# Side-chain choices at an antibody interface with acyl-CoA thioester hydrolase

How does an antibody grip a surface that mixes greasy side chains, charges and exposed backbone? This site on an acyl-CoA thioester hydrolase from Alphaproteobacteria spreads all three across strands and helices. A binder has to cover the nonpolar parts while giving a partner to each polar group it takes out of water.

All structures and outcomes here are computed, not measured, with each effect drawn from a comparison of predicted interfaces.

Target: MAGIVYYANYLKFIERARSEWVRSLGVDQRQLKDEAGVVFAVRRIEADYLAPARFEDELTVTTALHAVTPARLVLDQTVSRADAALFQARVTLVAMDGRGAPVRLPAALRAAL

Starting antibody Fv: VH: EVQLVQSGAEVKKPGSSVKVSCKASGGTFSNLAISWVRQAPGQGLEWMGGISLFYDTTNYAQKFQGRVTITADESTSTAYMELSSLRSEDTAVYYCARGHAYNPYRLRSWGQGTLVTVSS VL: NFMLTQPHSVSESPGKTVTISCTRSSGDDKEYLIYWYQQRPGSAPTTVIYRNDERPSGVPDRFSGSIDSSSNSASLTISGLKTEDEADYYCQSHDSFLLLIVFGGGTKLTVL

A model of the two together, with the target as the first chain:
């Protein structure tokens, strides 16, 4: 059935892209959680829904570094159809321990940037 | 360490096209983002566009949209920039520069530059 | 879209200190990254500062970078000036949504 992609699906698309982005920089999130009790958490998302997409659309998700500090990673993510951006988000990530306290970003991640 | 080697200087007539190559060696080509930057005589650096091999995407500065085409060939580890409808003000040195796909904005290595002269 | 504005030229004597400014024309965001490049005549640019204030290996520590978020500006400071520092200097930033790189207009440094 051809239909418009519901807005919540964009958040799933960009979450998967962020997971791949982080893993490709040498950070194994499962290992980090299992061994150190540290997870990435989204502290903030600022999003714009620019145009609808359909299930038939061939979508591209790009993830680009906006800023990085020892404690925060800010990523700009765009979901596009060929010639147009459909959805944009600025996502702020932090690392947290098992008590929910913020910790520094993994050194391997910051060194790769 | 990634090294970038560009094709040689070219002399072109107005209205024609030019295609400059940029061959990368060292490192993994599919992890690169290649930018094209030009510099007219006595002028500053001007970003034209770039390609991300990881995302298989291209982006162009608005000034060049419609005239520039950036491509890459993974089998030869070579990026290309083609500029069409050349004018005399397109006379410049054209550089390729590379970043990593995950931070394409840090231009870590530059090619030697390719002089393109557009004359009647 | 934004622009980066640099002074057209600066000059100073050997042994002294110079500061080259780079002002972003607009931005609602206090977090951004600035890069600085040196270009000697006839050569491709080389990085002297990345991520606002970091030096690549081989760049002398007399080169330093800083950011002033309140004025939307960045600075390249070169202390103990040497004649070999005479070059053009460009600041650079980016728009991470539009995937664009933006250069400043460049600053010619003359060491008198």
């Amino acid at each position: 059935m051809a239909g418009i992609v519901y807005y919540a699906n964009y958040l799933k698309f960009i979450e998967r892209a962020r997971s791949e982005w982080v893993r490709s920089l040498g950070v194994d999130q499962r290992q980090l959680k299992d061994e150190a009790g540290v997870v990435f958490a989204v502290r903030r998302i600022e999003a714009d829904y620019l145009a609808p997409a359909r299930f038939e659309d061939e979508l591209t998700v790009t993830t680009a570094l906006h800023a990085v500090t020892p404690a925060r990673l800010v990523l700009d993510q765009t979901v596009s159809r060929a010639d147009a951006a459909l959805f944009q988000a600025r996502v702020t990530l932090v690392a947290m321990d098992g008590r929910g306290a913020p910790v520094r970003l993994p050194a391997a991640l910051r060194a790769a940037l | 360490e990634v090294q970038l080697v560009q094709s040689g200087a070219e002399v072109k007539k107005p209205g024609s096209s030019v295609k400059v190559s940029c061959k990368a060696s060292g490192g993994t080509f599919s992890n690169l983002a290649i930018s094209w930057v030009r510099q007219a005589p006595g002028q500053g650096l001007e970003w034209m566009g770039g390609i991300s091999l990881f995302y298989d995407t291209t982006n162009y500065a608005q000034k060049f949209q419609g005239r520039v085409t950036i491509t890459a060939d993974e089998s030869t580890s070579t990026a290309y920039m083609e500029l069409s409808s050349l004018r005399s003000e397109d006379t410049a040195v054209y550089y390729c520069a590379r970043g990593h796909a995950y931070n394409p904005y840090r231009l870590r290595s530059w090619g030697q530059g390719t002089l393109v002269t557009v004359s009647s | 879209n934004f622009m980066l504005t640099q002074p057209h030229s600066v000059s100073e004597s050997p042994g002294k200190t110079v500061t080259i400014s780079c002002t972003r024309s607009s931005g609602d965001d206090k977090e951004y990254l600035i890069y600085w490049y040196q270009q000697r005549p006839g050569s491709a640019p080389t990085t002297v500062i990345y991520r606002n204030d970091e030096r690549p290996s081989g760049v002398p520590d007399r080169f330093s970078g800083s950011i002033d978020s309140s004025s939307n500006s960045a600075s390249l400071t070169i202390s103990g000036l040497k004649t070999e520092d005479e070059a053009d200097y460009y600041c650079q930033s980016h728009d991470s949504f539009l995937l664009l790189i933006v250069f400043g207009g460049g600053t010619k440094l003359t060491v008198l």

Numbering is sequential along each chain and follows no antibody scheme. Binder residues are marked heavy or light, and all others belong to the target. Each design is compared with the working design, the best up to that point.

## Heavy H100->N

Q: Heavy H100, in CDR-H3, has no stable contact with the target. Is the H100->N variant worth pursuing for binding?

A: Yes, it is predicted to bind far better. The asparagine hydrogen-bonds to the backbone of target A112, although heavy Y105 loosens from A64. The compact amide probably suits this backbone better than a ring does. This becomes the working design.

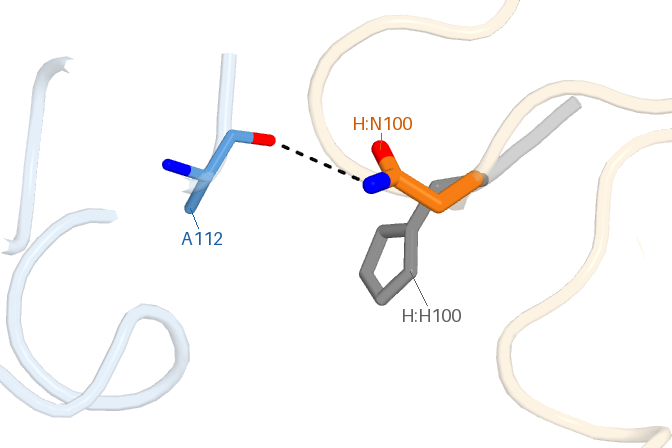
Heavy H100->N beside target A112, with the old side chain gray, the new one orange and the target blue. Here and below, any dashes link polar atoms that lie close in one sampled model; the description keeps to bonds found in a majority of the models.

## Heavy Y55->S and heavy Y105->F

Q: Heavy Y55, in CDR-H2, hydrogen-bonds to the backbone of target T63, while heavy Y105, in CDR-H3, only grazes A64 and L65. Consider Y55->S with Y105->F. Does the pair raise, lower, or preserve binding?

A: It raises predicted binding. The serine makes no lasting contact, the phenylalanine rests against target A64, and heavy Y102 gains packing and a hydrogen bond with D28. A ring without a hydroxyl may suit the nonpolar alanine, but neither replacement can be credited alone. Both carry forward.

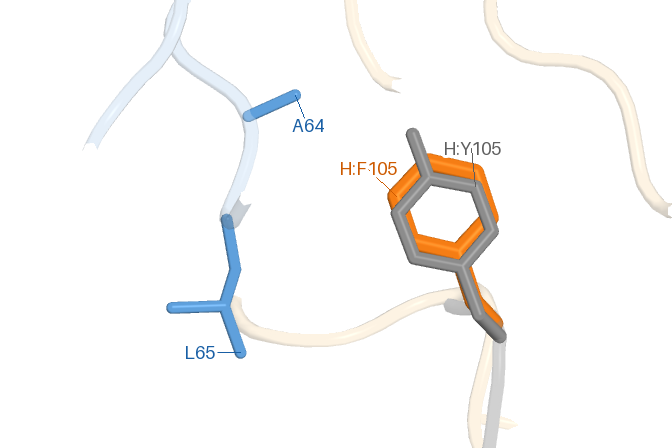
Heavy Y105->F beside target A64 and L65.

## Heavy Y102->L

Q: Heavy Y102, in CDR-H3, lies against target S24, L25 and D28, hydrogen-bonding to the last. Evaluate Y102->L: better binder, worse binder, or equivalent?

A: A better binder, by prediction. The leucine nestles among target W21, L25 and L113, and its backbone hydrogen-bonds to W21. Heavy F54 also reaches R23, and light L99 reaches T62. A smaller side chain seems to fit this hydrophobic patch well enough to outweigh the lost bond. The replacement joins the working design.

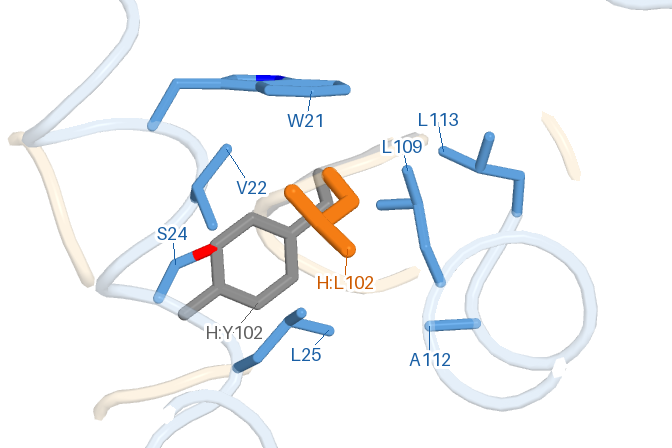
Heavy Y102->L among target W21, S24, L25 and L113.

## Light R51->W

Q: Light R51, in CDR-L2, touches target L113 and hydrogen-bonds to its backbone, but sits near the like charge of R110. Does R51->W make the association less stable?

A: Yes, the modelled association becomes far less stable. Tryptophan contacts target V68, R110 and L113, but the backbone bond passes to heavy R106. Heavy L102 loses its bond to W21, and light D29 its salt bridge with R90, suggesting that the bulky ring disturbs the wider fit. The arginine stays.

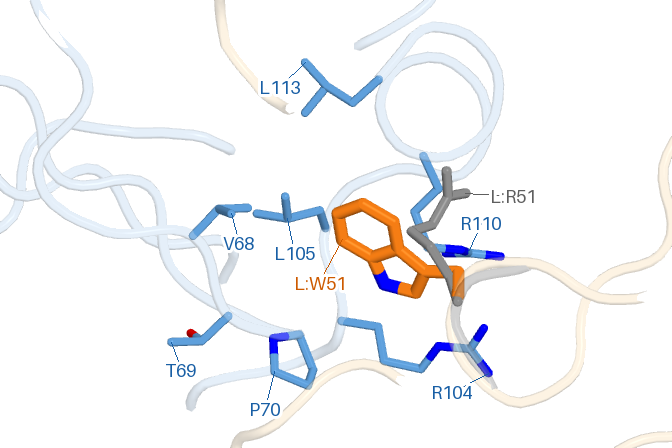
Light R51->W near target V68, R110 and L113, with the old binder laid onto the new pose.

## Light S96->V

Q: Light S96, in CDR-L3, sits against target H66 and D76 and hydrogen-bonds to both. Classify the effect of S96->V on affinity: enhancing, neutral, or detrimental?

A: Strongly detrimental in the prediction, so serine stays. The variant cannot be placed reliably on the target, leaving its contacts unknown. Valine lacks the hydroxyl and adds a branch, which plausibly leaves two polar residues crowded and unpartnered.

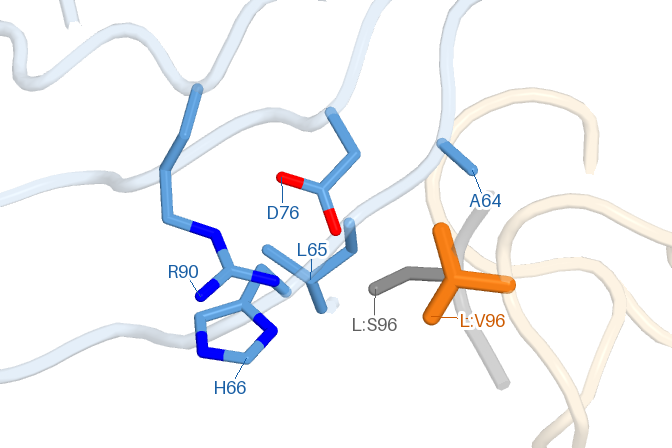
Light S96->V near target H66 and D76.

## Light R51->E and light F97->K

Q: Light R51 bonds to the backbone of target L113, and light F97, in CDR-L3, covers D76, Q77, Q88, A89 and R90. Is the variant with R51->E and F97->K worth pursuing for binding?

A: No, it is predicted to bind worse, and neither replacement is kept. The glutamate forms a salt bridge with target R110 but gives up the backbone bond. The lysine retains packing only with D76 and brings positive charge near R90. Either cost might outweigh the new bridge, and the pair does not separate them.

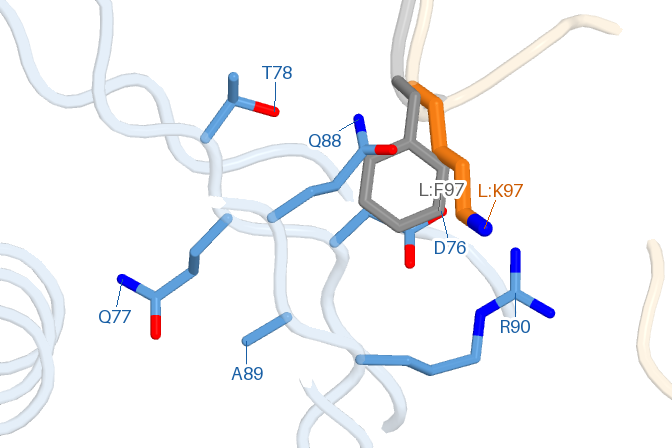
Light F97->K near target D76, Q88 and R90.

## Heavy L102->H

Q: Heavy L102 contacts target W21, L25 and L113. Consider L102->H. Does it raise, lower, or preserve binding?

A: It roughly preserves predicted binding. Histidine lies against target W21, S24 and L25, hydrogen-bonding to S24 and the W21 backbone. These gains may be offset by losses elsewhere, including the bond from heavy N100 to A112. The working design keeps leucine.

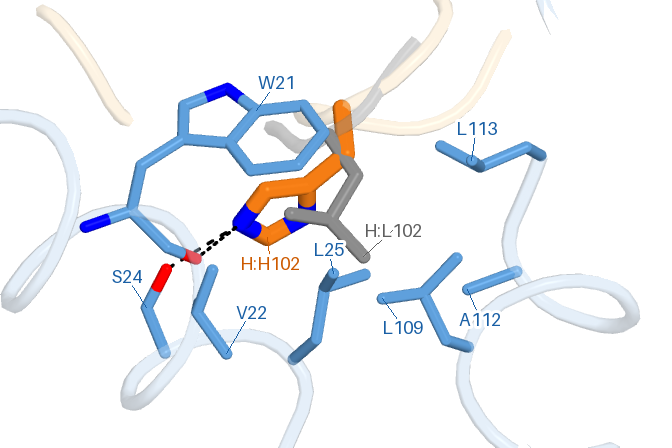
Heavy L102->H among target W21, S24 and L25.

## Light S96->L

Q: Light S96 offers its small hydroxyl side chain to target H66 and D76. Evaluate S96->L: better binder, worse binder, or equivalent?

A: A far worse binder, as computed, and it is set aside. No trustworthy arrangement of the complex emerges, so contacts cannot explain the result. Leucine is presumably too large and too nonpolar for this spot.

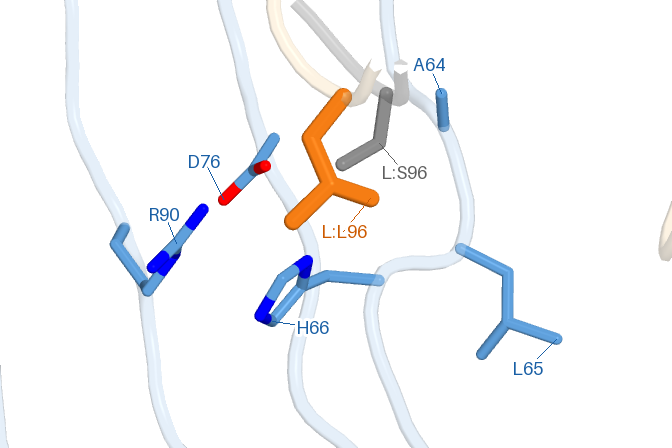
Light S96->L near target H66 and D76, with the variant laid onto the earlier design's pose.

## Light E31->D

Q: Light E31, in CDR-L1, forms a salt bridge with target R72 and bonds through its own backbone to H66. Does E31->D make the association less stable?

A: No, predicted stability is about the same. The shorter aspartate loses the salt bridge but keeps the backbone bond, which suggests that the bridge adds little. Glutamate remains in the working design.

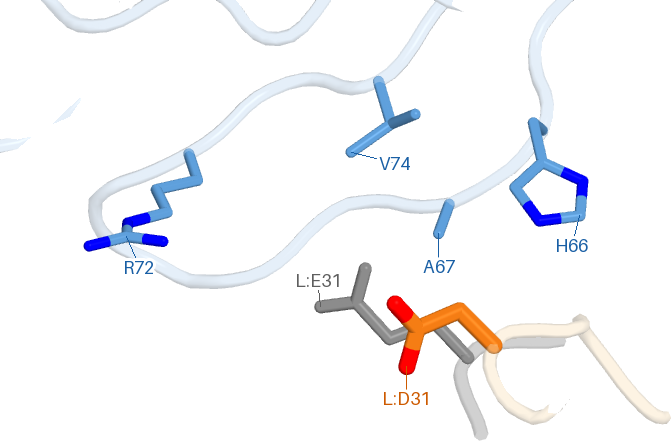
Light E31->D near target H66 and R72.

## Light F97->N

Q: Light F97 spreads its ring across target D76, Q77, Q88, A89 and R90. Classify the effect of F97->N on affinity: enhancing, neutral, or detrimental?

A: Essentially neutral in the model. Asparagine touches only target D76, so the ring's broad coverage apparently contributes less than its size suggests. With no clear gain, phenylalanine stays.

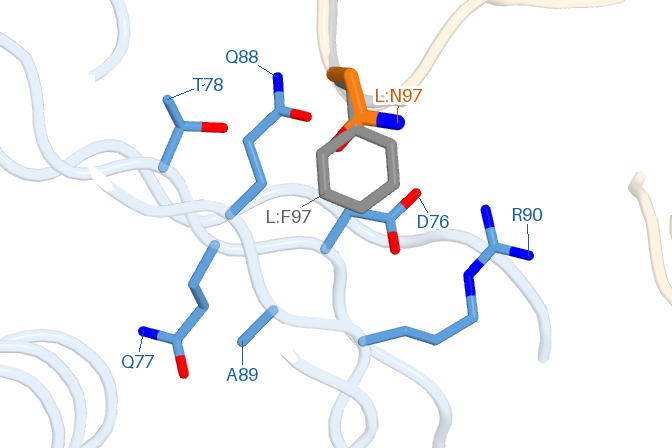
Light F97->N near target D76, Q77, Q88 and R90.

## Light F97->Y

Q: Light F97 lies against target D76 and nearby strand residues without hydrogen-bonding to them. Is the F97->Y variant worth pursuing for binding?

A: Not for binding, which is predicted to be about unchanged. Tyrosine adds a hydrogen bond to target D76 and keeps the packing, except with R90. The new bond may only repay the cost of taking its polar groups out of water. The replacement is not kept.

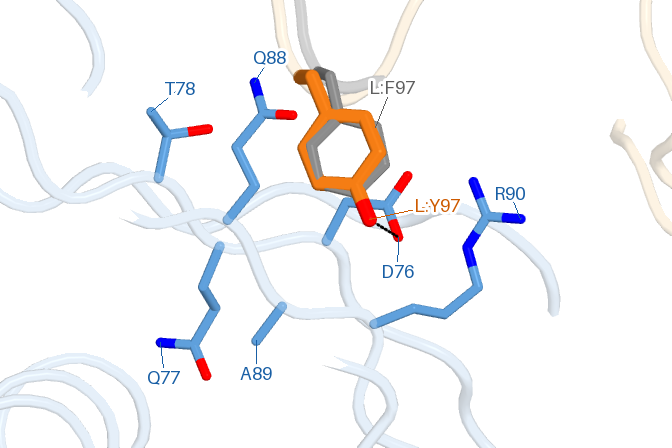
Light F97->Y near target D76, Q77, Q88 and A89.

## Light S96->R

Q: Light S96 is an uncharged hydrogen-bond partner for target H66 and D76. Consider S96->R. Does it raise, lower, or preserve binding?

A: It lowers predicted binding sharply. Arginine forms a salt bridge with target D76, but loses H66 and approaches the positive R90. Light E31 also loses R72, and light L33 loses A67. The long, charged side chain probably costs more in fit and repulsion than the bridge returns. Serine is retained.

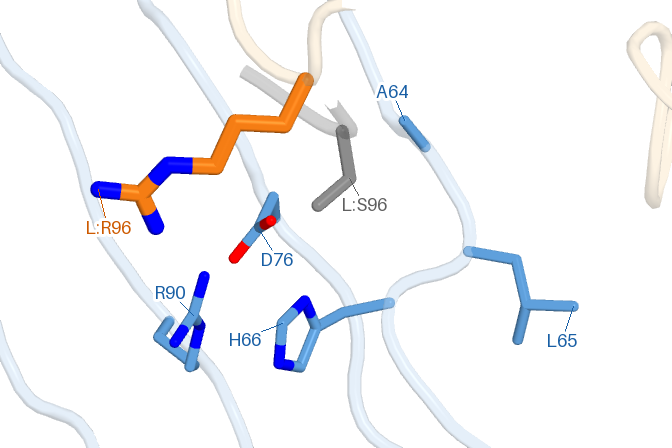
Light S96->R near target H66, D76 and R90.

## Light L99->Q

Q: Light L99, in CDR-L3, leans on target T62. Evaluate L99->Q: better binder, worse binder, or equivalent?

A: About equivalent, by prediction. Glutamine rests against target A64 instead, apparently trading one modest contact for another. The working design is unchanged.

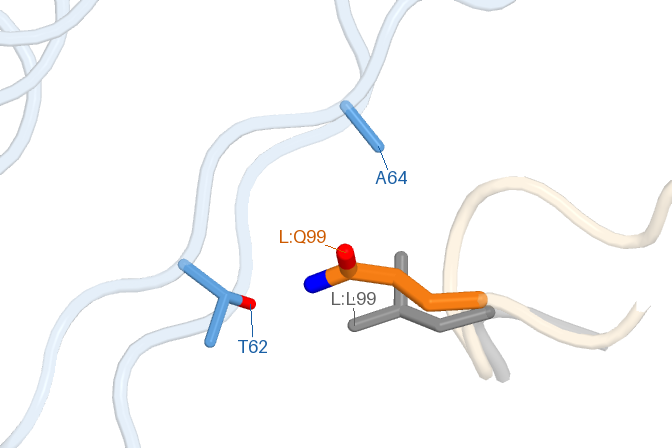
Light L99->Q beside target T62 and A64.

## Light S96->T and light F97->S

Q: Light S96 bonds to target H66 and D76, while light F97 covers the adjoining strand surface out to R90. Does S96->T with F97->S make the association less stable?

A: Yes, it is expected to be far less stable, and both replacements are dropped. Threonine bonds to target D76 and touches A64 but loses H66, while the new serine only brushes T78 and Q88. Light E31 loses its bond to H66, and light D29 its bridge to R90. Since light position 97 tolerates asparagine, threonine's extra methyl is a plausible cause, though it is not tested alone.

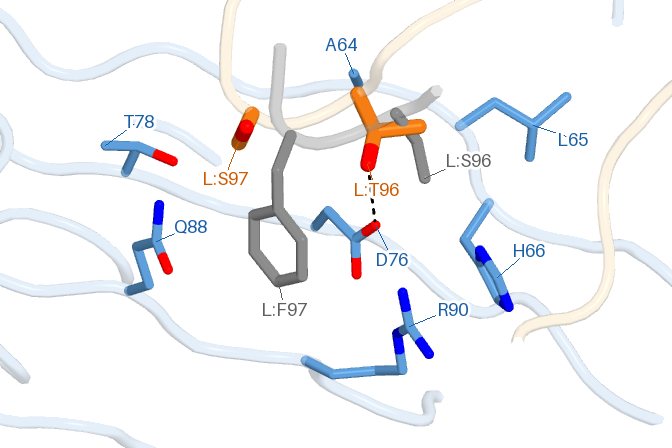
Light S96->T and light F97->S near target H66, D76, T78 and Q88.

## Heavy F105->R

Q: Heavy F105 rests on target A64. Classify the effect of F105->R on affinity: enhancing, neutral, or detrimental?

A: Strongly detrimental to predicted affinity. Arginine only skims target A64 and L65. Heavy R106 and heavy R108 gain contacts with A111 and A112 respectively, but light E31 loses its salt bridge and light R51 its packing with L113. This nonpolar spot probably offers a charge little compensation for leaving water. Phenylalanine stays.

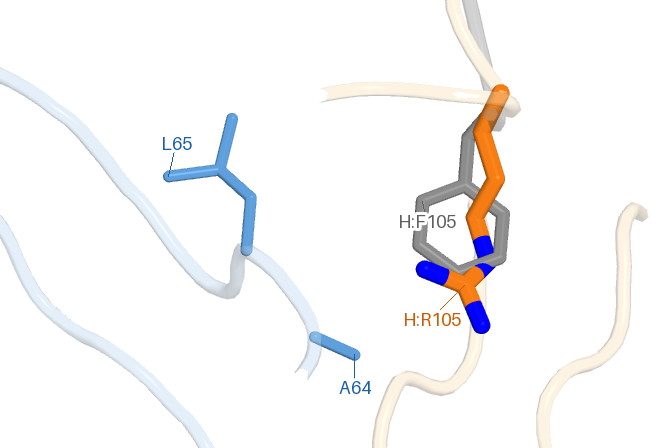
Heavy F105->R beside target A64 and L65.

## Light S96->F and light F97->Q

Q: Light S96 partners target H66 and D76, and light F97 contacts D76, Q77 and Q88 through R90. Is the variant with S96->F and F97->Q worth pursuing for binding?

A: No, it is predicted to bind far worse and is not kept. The modelled complex is too uncertain to read contacts from. Crowding at light position 96 would agree with the other replacements there, but the glutamine's share is unknown.

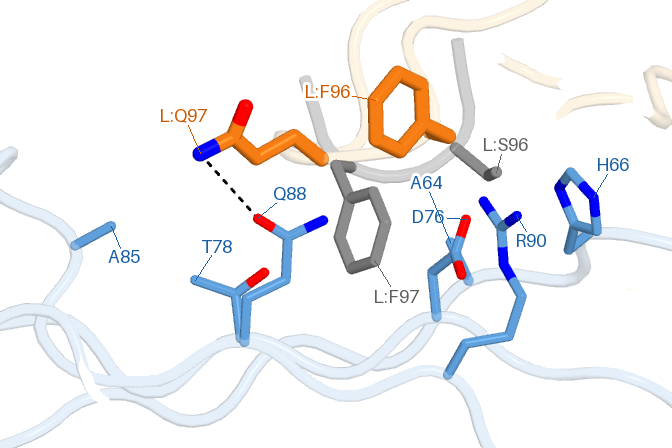
Light S96->F and light F97->Q near target H66, D76, Q88 and R90.

## Heavy Y55->S, H100->N, Y102->L and Y105->F together

The best design in the series carries these four heavy-chain replacements and the starting light chain. Its interface is modelled with confidence, and its predicted binding is far better than that of the start.

Final design: VH: EVQLVQSGAEVKKPGSSVKVSCKASGGTFSNLAISWVRQAPGQGLEWMGGISLFSDTTNYAQKFQGRVTITADESTSTAYMELSSLRSEDTAVYYCARGNALNPFRLRSWGQGTLVTVSS VL: NFMLTQPHSVSESPGKTVTISCTRSSGDDKEYLIYWYQQRPGSAPTTVIYRNDERPSGVPDRFSGSIDSSSNSASLTISGLKTEDEADYYCQSHDSFLLLIVFGGGTKLTVL

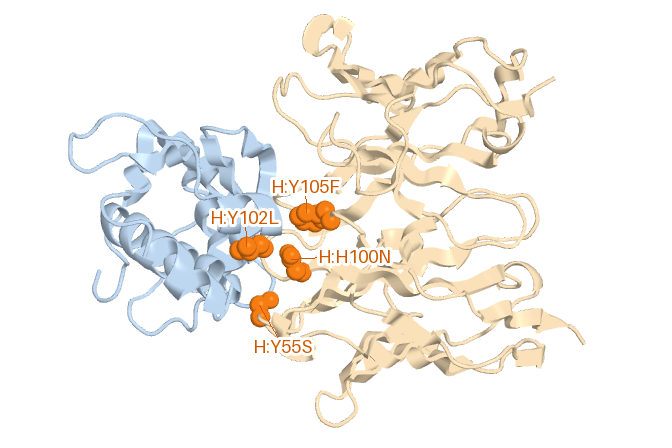
The whole final complex, with the target pale blue, the binder pale orange and the side chains that differ from the start as orange spheres.

## What this target wants from a binder

On the target's strands, the predictions favor a very small hydrogen-bonding side chain at light position 96, where serine partners both H66 and D76. Every design with a larger residue there fares far worse, even one that gains a salt bridge. Light D29, light E31, light L33 and light H94 make supporting contacts around target L65 to A67.

On the helices and chain end, they favor backbone partners and compact packing. Asparagine at heavy position 100, bonding to target A112, gives the clearest gain. Heavy N103 and light R51 hold the L113 backbone. At heavy position 102, leucine suits W21 and L25 better than tyrosine does, and histidine does about as well as leucine. Back on the strands, phenylalanine at heavy position 105 suits A64, though its advantage over tyrosine is seen only alongside heavy Y55->S.

The predictions leave some freedom in the light chain, accepting aspartate at 31, asparagine or tyrosine at 97, and glutamine at 99. They disfavor added bulk at light 96, tryptophan at light 51, arginine at heavy 105, and the pairing of light R51->E with light F97->K.